Mutating a minibinder against an integrase DNA-binding domain-containing protein

The target is an integrase DNA-binding domain-containing protein from Acidobacteriaceae, possibly just one domain of it. Its site spans strands, loops and helices, mixing aromatic side chains with charged ones.

Target sequence: MALTIEEIENAKPKDKKYKLADGGGLCLLIQPWGGKFWLWRYRFDGTEKNMTFGEYPLIGPKDARELHFAAKKLLASGINPMAERKAEAEAKQQEVKVLQREADNSFEKVARKWWAW

Starting binder, 68 residues in three helices: ESAFEKMAKMVKEAIKKQKGKKKKELKKLFEKFAKEYKENGPDAETNPYFLDKFLEFMDKVFDILDND

Modelled complex:
């Protein structure tokens, strides 16, 4: 039922993305370019939601299952885990903006060039 | 080279191969994502919320590319 390391490592990219189930709605998403991402599909307030837990191999299956379990506990308590993540990310983003005001903006120039069209 | 950088190169190359409405749509989508990347700062690639946005962006890119 749960994915083994061997199954994860042997999952080859295909022309289209695909998923390998780990159980409880947790899956490993294999992208055509080779990226492997932990994804959890759940339902909240009558709609389906998707939540990521990280990229394999940086986030291994044990870590992904721990994150999945923590998110499931929030859901069972009536809390949208994605809303919690968004609130945490917004707080961190505000802190980053304060630091950028005080620091050289060289990172923004590099990031703008790299990601600009 | 990070997975995000590899993906960004792939998307830019894919956009260059497109023409007309599809190219314009992909460029607009890429520019919107690039703005979100900048707003997340130097930790963007390790931010779980940004990773959610990144995978949504990739889904849209592949949907547009598969529409021919």
């Amino acid at each position: 039922m749960a994915l083994t390391i061997e199954e994860i490592e042997n999952a080859k990219p295909k022309d289209k993305k695909y998923k390998l189930a780990d159980g409880g709605g947790l899956c490993l998403l294999i992208q055509p370019w080779g990226g492997k991402f932990w994804l959890w599909r759940y339902r909240f307030d009558g709609t389906e939601k998707n939540m990521t837990f990280g990229e394999y191999p940086l986030i291994g299956p044990k870590d992904a299952r721990e994150l999945h379990f923590a998110a499931k506990k929030l859901l069972a308590s009536g809390i949208n885990p994605m809303a919690e993540r968004k609130a945490e990310a917004e707080a961190k983003q505000q802190e980053v903006k304060v630091l950028q005001r005080e620091a050289d903006n060289s990172f923004e120039k590099v990031a703008r060039k790299w990601w600009a069209w | 080279e990070s997975a995000f950088e590899k993906m960004a190169k792939m998307v830019k190359e894919a956009i260059k191969k497109q023409k007309g409405k599809k190219k314009k749509e992909l460029k607009k989508l890429f520019e919107k994502f690039a703005k979100e990347y900048k707003e997340n700062g130097p930790d963007a690639e390790t931010n779980p919320y940004f990773l959610d946005k990144f995978l949504e962006f990739m889904d849209k890119v592949f949907d547009i590319l598969d529409n021919d």

All structures here are computed models, and all binding outcomes are predictions drawn from them, not measurements. Each mutant is made from and compared with the reference, the best design so far. Mutations are always in the binder.

Give me a call on Y49D: keep, cut, or indifferent?

Result: Keep; predicted binding improves. In helix 3, tyrosine lies against target M82, R85, K86 and A89. Aspartate covers less surface but forms a salt bridge with R85 and still touches K86, suggesting that this basic patch prefers charge to bulk. Y49D joins the reference.

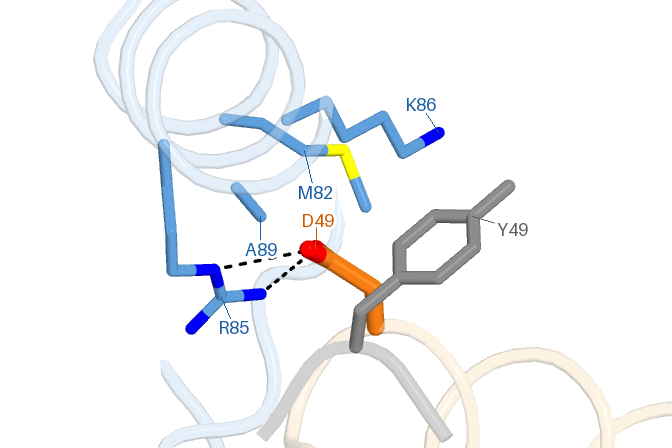
Y49D, with the old side chain gray, the new one orange, and target M82, R85, K86 and A89 blue. In every panel, a dashed line is a polar contact in that particular model; the text goes by what most predictions agree on, which may be fewer bonds.

Give a verdict on F4L: tighter, looser, or same binding?

Result: About the same, as modelled. This helix 1 phenylalanine only grazes target E55 and W114, and leucine only grazes target W115, so little seems at stake.

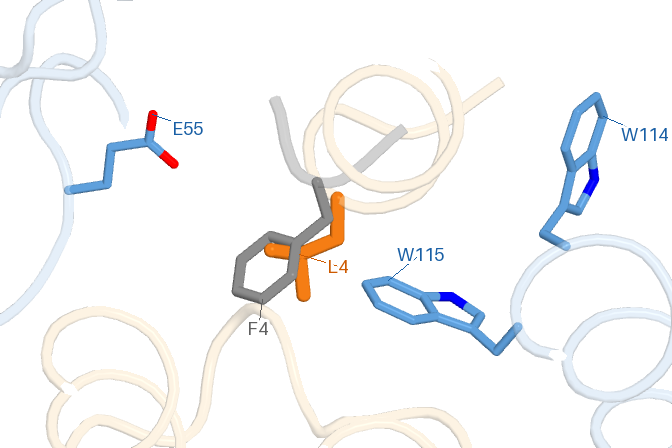
F4L with target E55, W114 and W115.

How is the thermodynamic favourability of binding affected by M58N?

Result: It is predicted to go up sharply. In helix 3, methionine rests against target W33. Asparagine retains that contact, hydrogen-bonds to W33 and reaches target Q31, a more specific fit that may explain the gain. Elsewhere, binder K6 now meets target W33, and binder E5 hydrogen-bonds to target W114. The reference now carries Y49D and M58N.

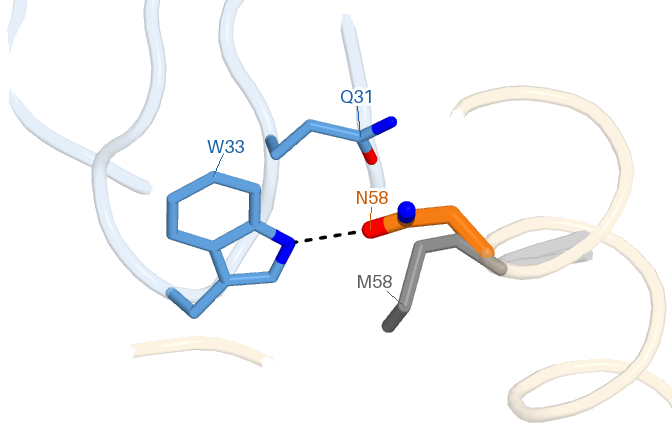
M58N with target Q31 and W33.

If we swap in D49Y, does the binder hold onto the target any differently?

Result: Yes, its predicted hold weakens. The restored tyrosine regains target M82 and A89 but gives up the salt bridge to R85, supporting the idea that charge matters more here than coverage.

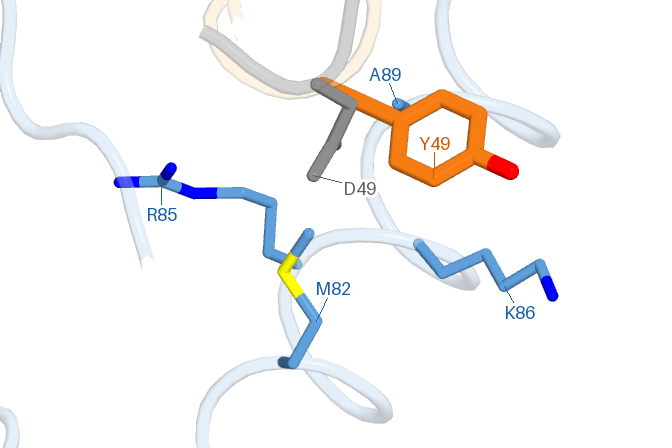
D49Y with target M82, R85, K86 and A89.

Pick the word for the F62V mutant's binding: stronger or weaker?

Result: Weaker, by prediction. The helix 3 phenylalanine lies against target P32 and W33, both good partners for an aromatic ring. Valine makes no lasting contact, probably because it is too short.

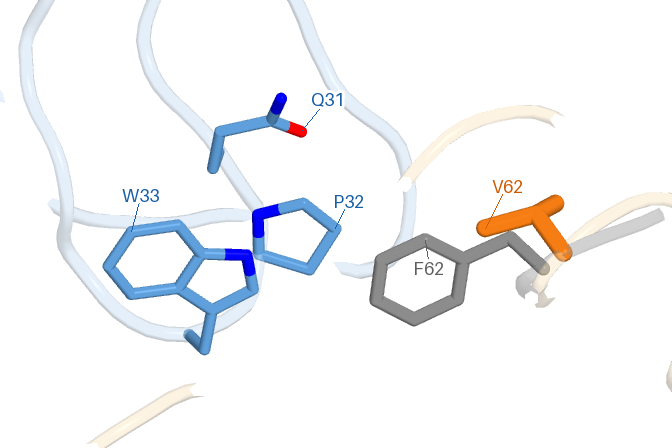
F62V with target Q31, P32 and W33.

True or false: with G41Q, the binder no longer binds as well as the reference.

Result: False; it is expected to bind about as well. The loop glycine skims target F107, and glutamine skims target Q100. Binder K38 loses contact with target A111 at no evident cost.

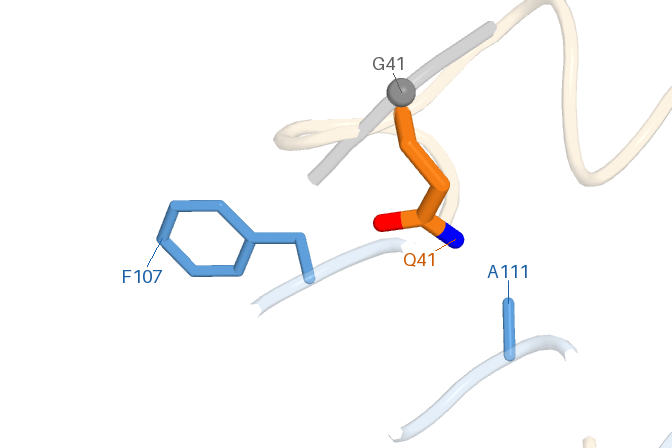
G41Q with target F107 and A111.

What is the call on K16R with T46K: keep, cut, or indifferent?

Result: Indifferent; predicted binding is flat, so neither is kept. Position 16 in helix 1 has no persistent target contact with either side chain, and loop position 46 loses only a faint touch on target L58.

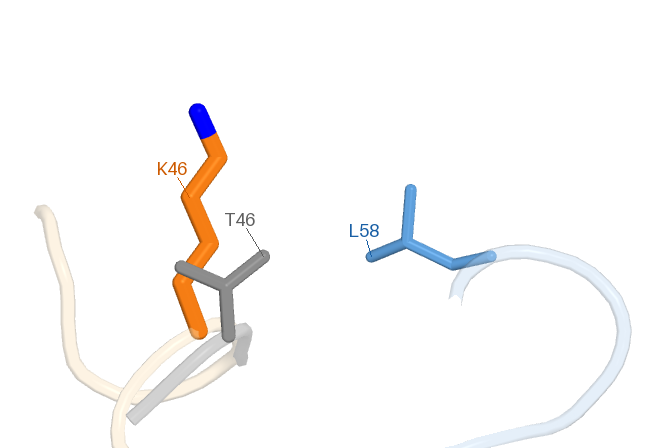
T46K with target L58.

What is the verdict on P48G: tighter, looser, or the same?

Result: Looser, as computed. Proline near the start of helix 3 sits against target R85, whereas glycine only brushes target T52 and R85. Lost packing and a more flexible backbone could both contribute.

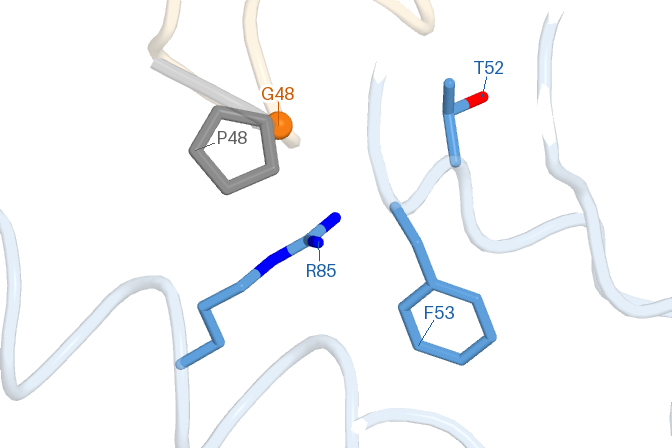
P48G with target T52, F53 and R85.

How does A3Y affect the favourability of binding?

Result: It falls steeply in the prediction. Alanine in helix 1 touches target W33, and tyrosine reaches target F37 and E55 as well. The added contacts do not explain the loss, though the ring may crowd a space suited to a small residue.

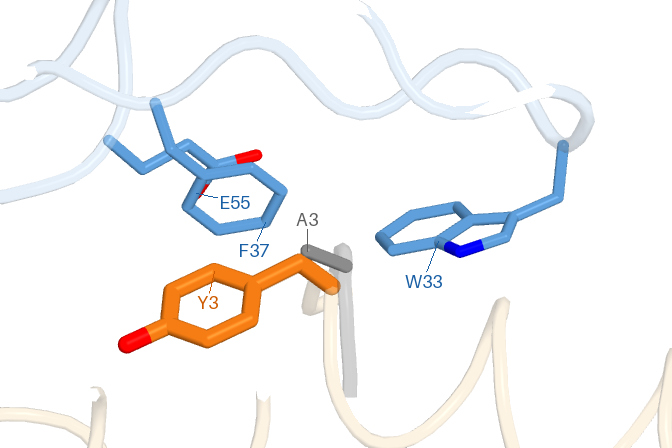
A3Y with target W33, F37 and E55.

With G41A swapped in, does the binder hold on any differently?

Result: Not really; modelled binding is much as before. The loop loses its glancing contact with target F107, and binder K38 again leaves target A111. As with glutamine, position 41 appears peripheral.

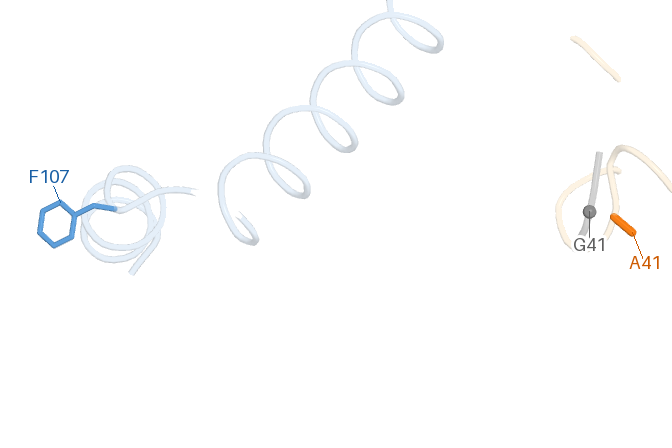
G41A with target F107.

Which word fits binding with P48S and D49W together: stronger or weaker?

Result: Weaker, as predicted. Serine keeps contact with target R85 and adds a hydrogen bond to it. Tryptophan lies against target K86 and A89 but cannot form the R85 salt bridge. New contacts, including a salt bridge from binder D43 to target K92, apparently fail to compensate. The loss echoes D49Y, but neither mutation is tested alone.

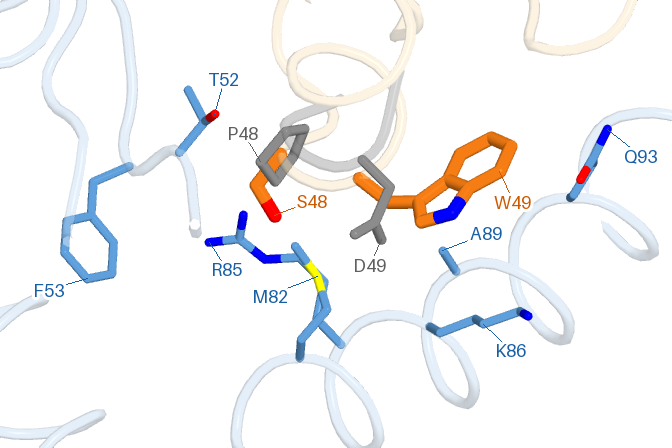
P48S and D49W with nearby target residues, including R85, K86 and A89.

True or false: the F62M mutant binds less well than the reference.

Result: True, in the prediction. Methionine only grazes target W33 and loses the packing against P32. Together with valine, it suggests that hydrophobic character alone cannot replace the broad, flat ring.

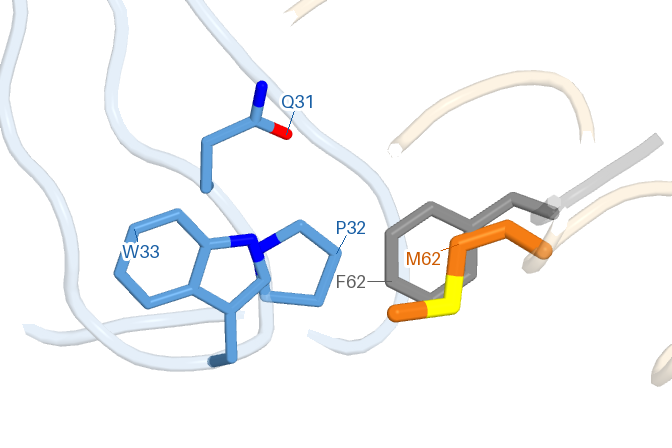
F62M with target Q31, P32 and W33.

Make a call on F30Y: keep, cut, or indifferent?

Result: Indifferent; computed binding is level, and the reference stands. The helix 2 phenylalanine meets target W115 and W117, while tyrosine has no stable contact, so this packing may contribute little.

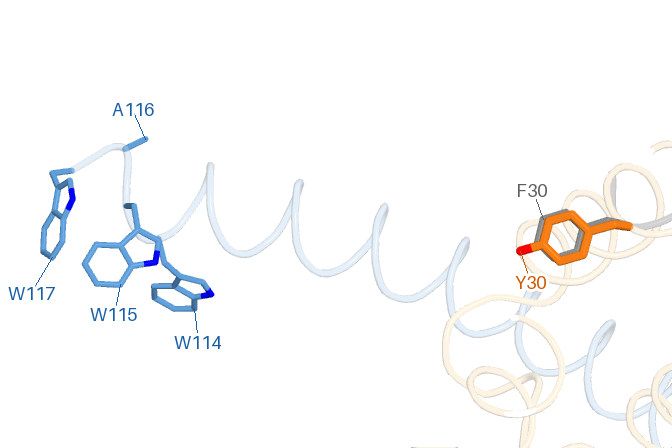
F30Y with target W114, W115, A116 and W117.

Give a verdict on K27Y: tighter, looser, or the same?

Result: About the same, by prediction. Lysine in helix 2 lies along target W117, and tyrosine finds no steady partner. Binder F4 and E5 also lose their contacts with target W115 and W114, respectively, hinting that this region tolerates rearrangement.

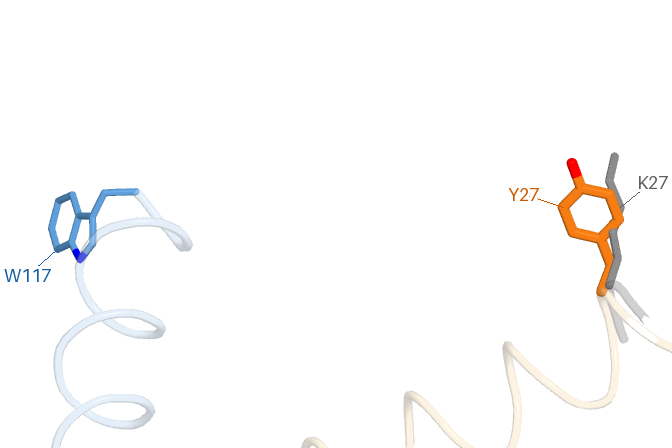
K27Y with target W117.

What does F33Y do to the favourability of binding?

Result: It is computed to go down. This helix 2 position loses its contact with target W115, and binder F4 and E5 lose the same contacts as in K27Y. Since those losses are tolerated there, the contacts explain this only partly. The added hydroxyl may disturb packing between the binder's helices.

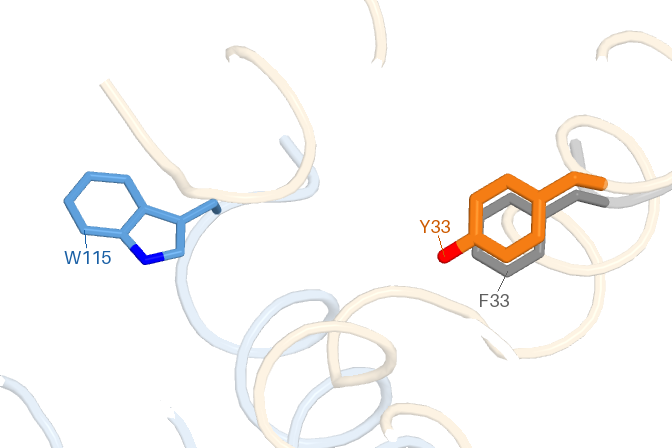
F33Y with target W115.

If we swap in K6T and F62M, does the binder's hold change?

Result: Yes, it is predicted to hold far less well. Lysine in helix 1 rests on target W33, which threonine scarcely reaches. Methionine only skims target P32 and W33, and binder N58 loses target Q31. Because F62M alone costs less, K6T probably adds to the damage, perhaps by further uncovering W33.

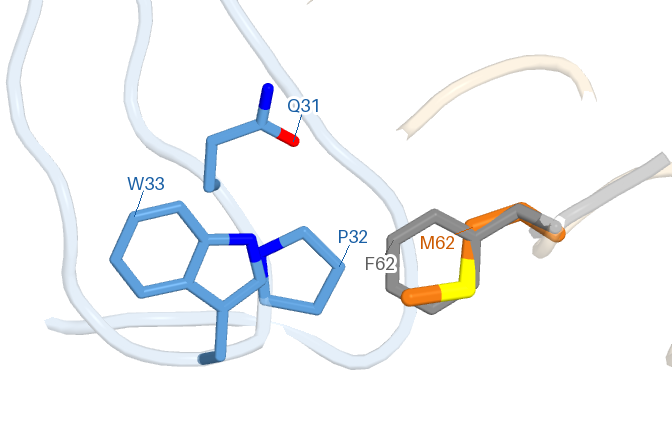
F62M with target Q31, P32 and W33.

Pick the word for binding with L51F and F54S: stronger or weaker?

Result: Far weaker, as modelled. In helix 3 of the reference, L51 lies against target T52 and G54, and F54 against target W33 and F37. The mutant cannot be placed reliably on the target, so its contacts are unknown. Crowding at position 51, loss of the ring at 54, or both could be responsible.

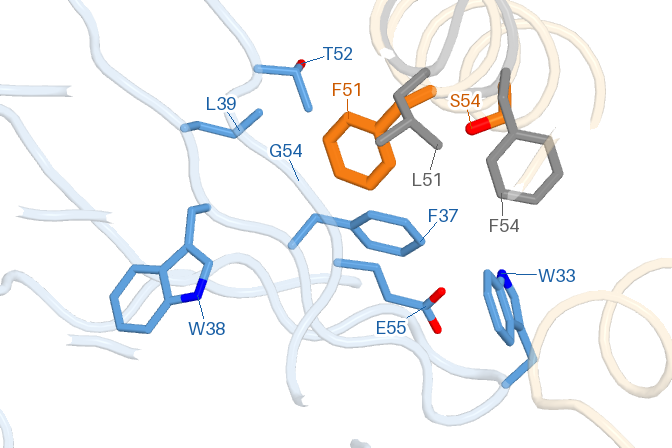
L51F and F54S laid onto the reference pose, with target residues including W33, F37, T52 and G54.

True or false: with D52L, binding falls short of the reference.

Result: True; predicted binding is far worse. This helix 3 aspartate hydrogen-bonds to the backbone and side chain of target T52 and forms a salt bridge with target R85. Leucine's side chain can do none of this, which plausibly explains why the mutant has no dependable binding geometry.

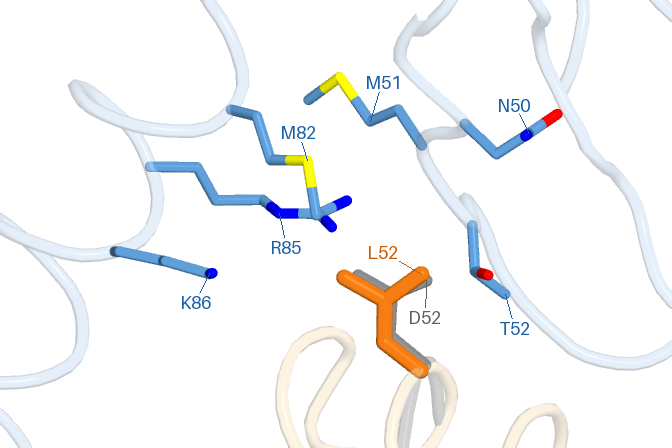
D52L laid onto the reference pose, with target residues including T52, M82 and R85.

Give me a call on M10Y with E45L: keep, cut, or indifferent?

Result: Keep; predicted binding improves. In helix 1, methionine hardly reaches target W33, whereas tyrosine settles against both P32 and W33. Loop position 45 has no steady target contact before or after. Binder L51 gains target F37, while helix 1 loses some contacts with target W114 and W115. The new ring is a plausible cause, but neither mutation is isolated. Both join the reference.

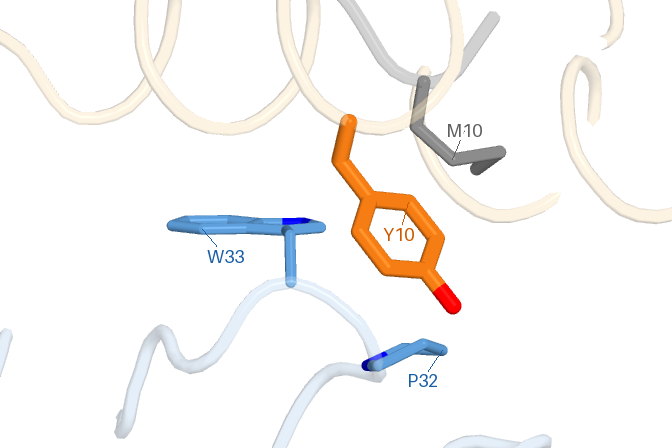
M10Y with target P32 and W33.

The best design carries M10Y, E45L, Y49D and M58N. It has a confidently modelled interface and is predicted to bind far better than the start.

Final sequence: ESAFEKMAKYVKEAIKKQKGKKKKELKKLFEKFAKEYKENGPDALTNPDFLDKFLEFNDKVFDILDND

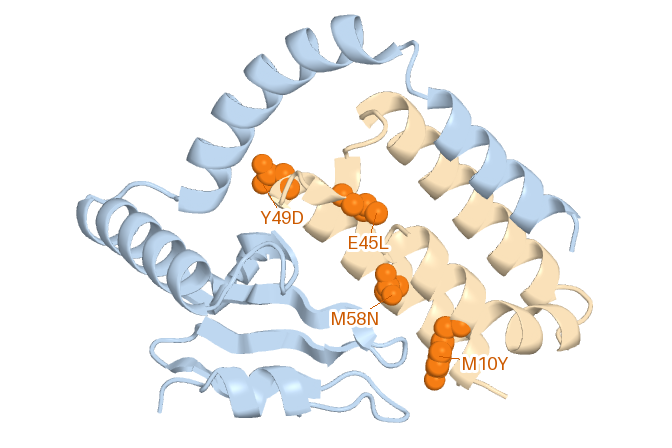
The final complex, with the target pale blue, the binder pale orange and the mutated side chains as orange spheres.

The predictions favor a binder that surrounds target P32 and W33, with an aromatic ring at binder position 62, a hydrogen-bonding asparagine at 58, a small residue at 3, probably a long side chain at 6 and possibly tyrosine at 10. They also favor aspartate at 49 to pair with target R85, aspartate at 52 to hydrogen-bond with target T52, and proline at 48. Binder L51 and F54, tested only together, supply hydrophobic packing between these patches.

They disfavor replacing either aspartate with a hydrophobic residue, removing the ring at 62, adding bulk at 3, or placing glycine at 48 or tyrosine at 33. Binder positions 4, 16, 27, 30, 41 and 46 tolerate the mutations tried, without predicted gain.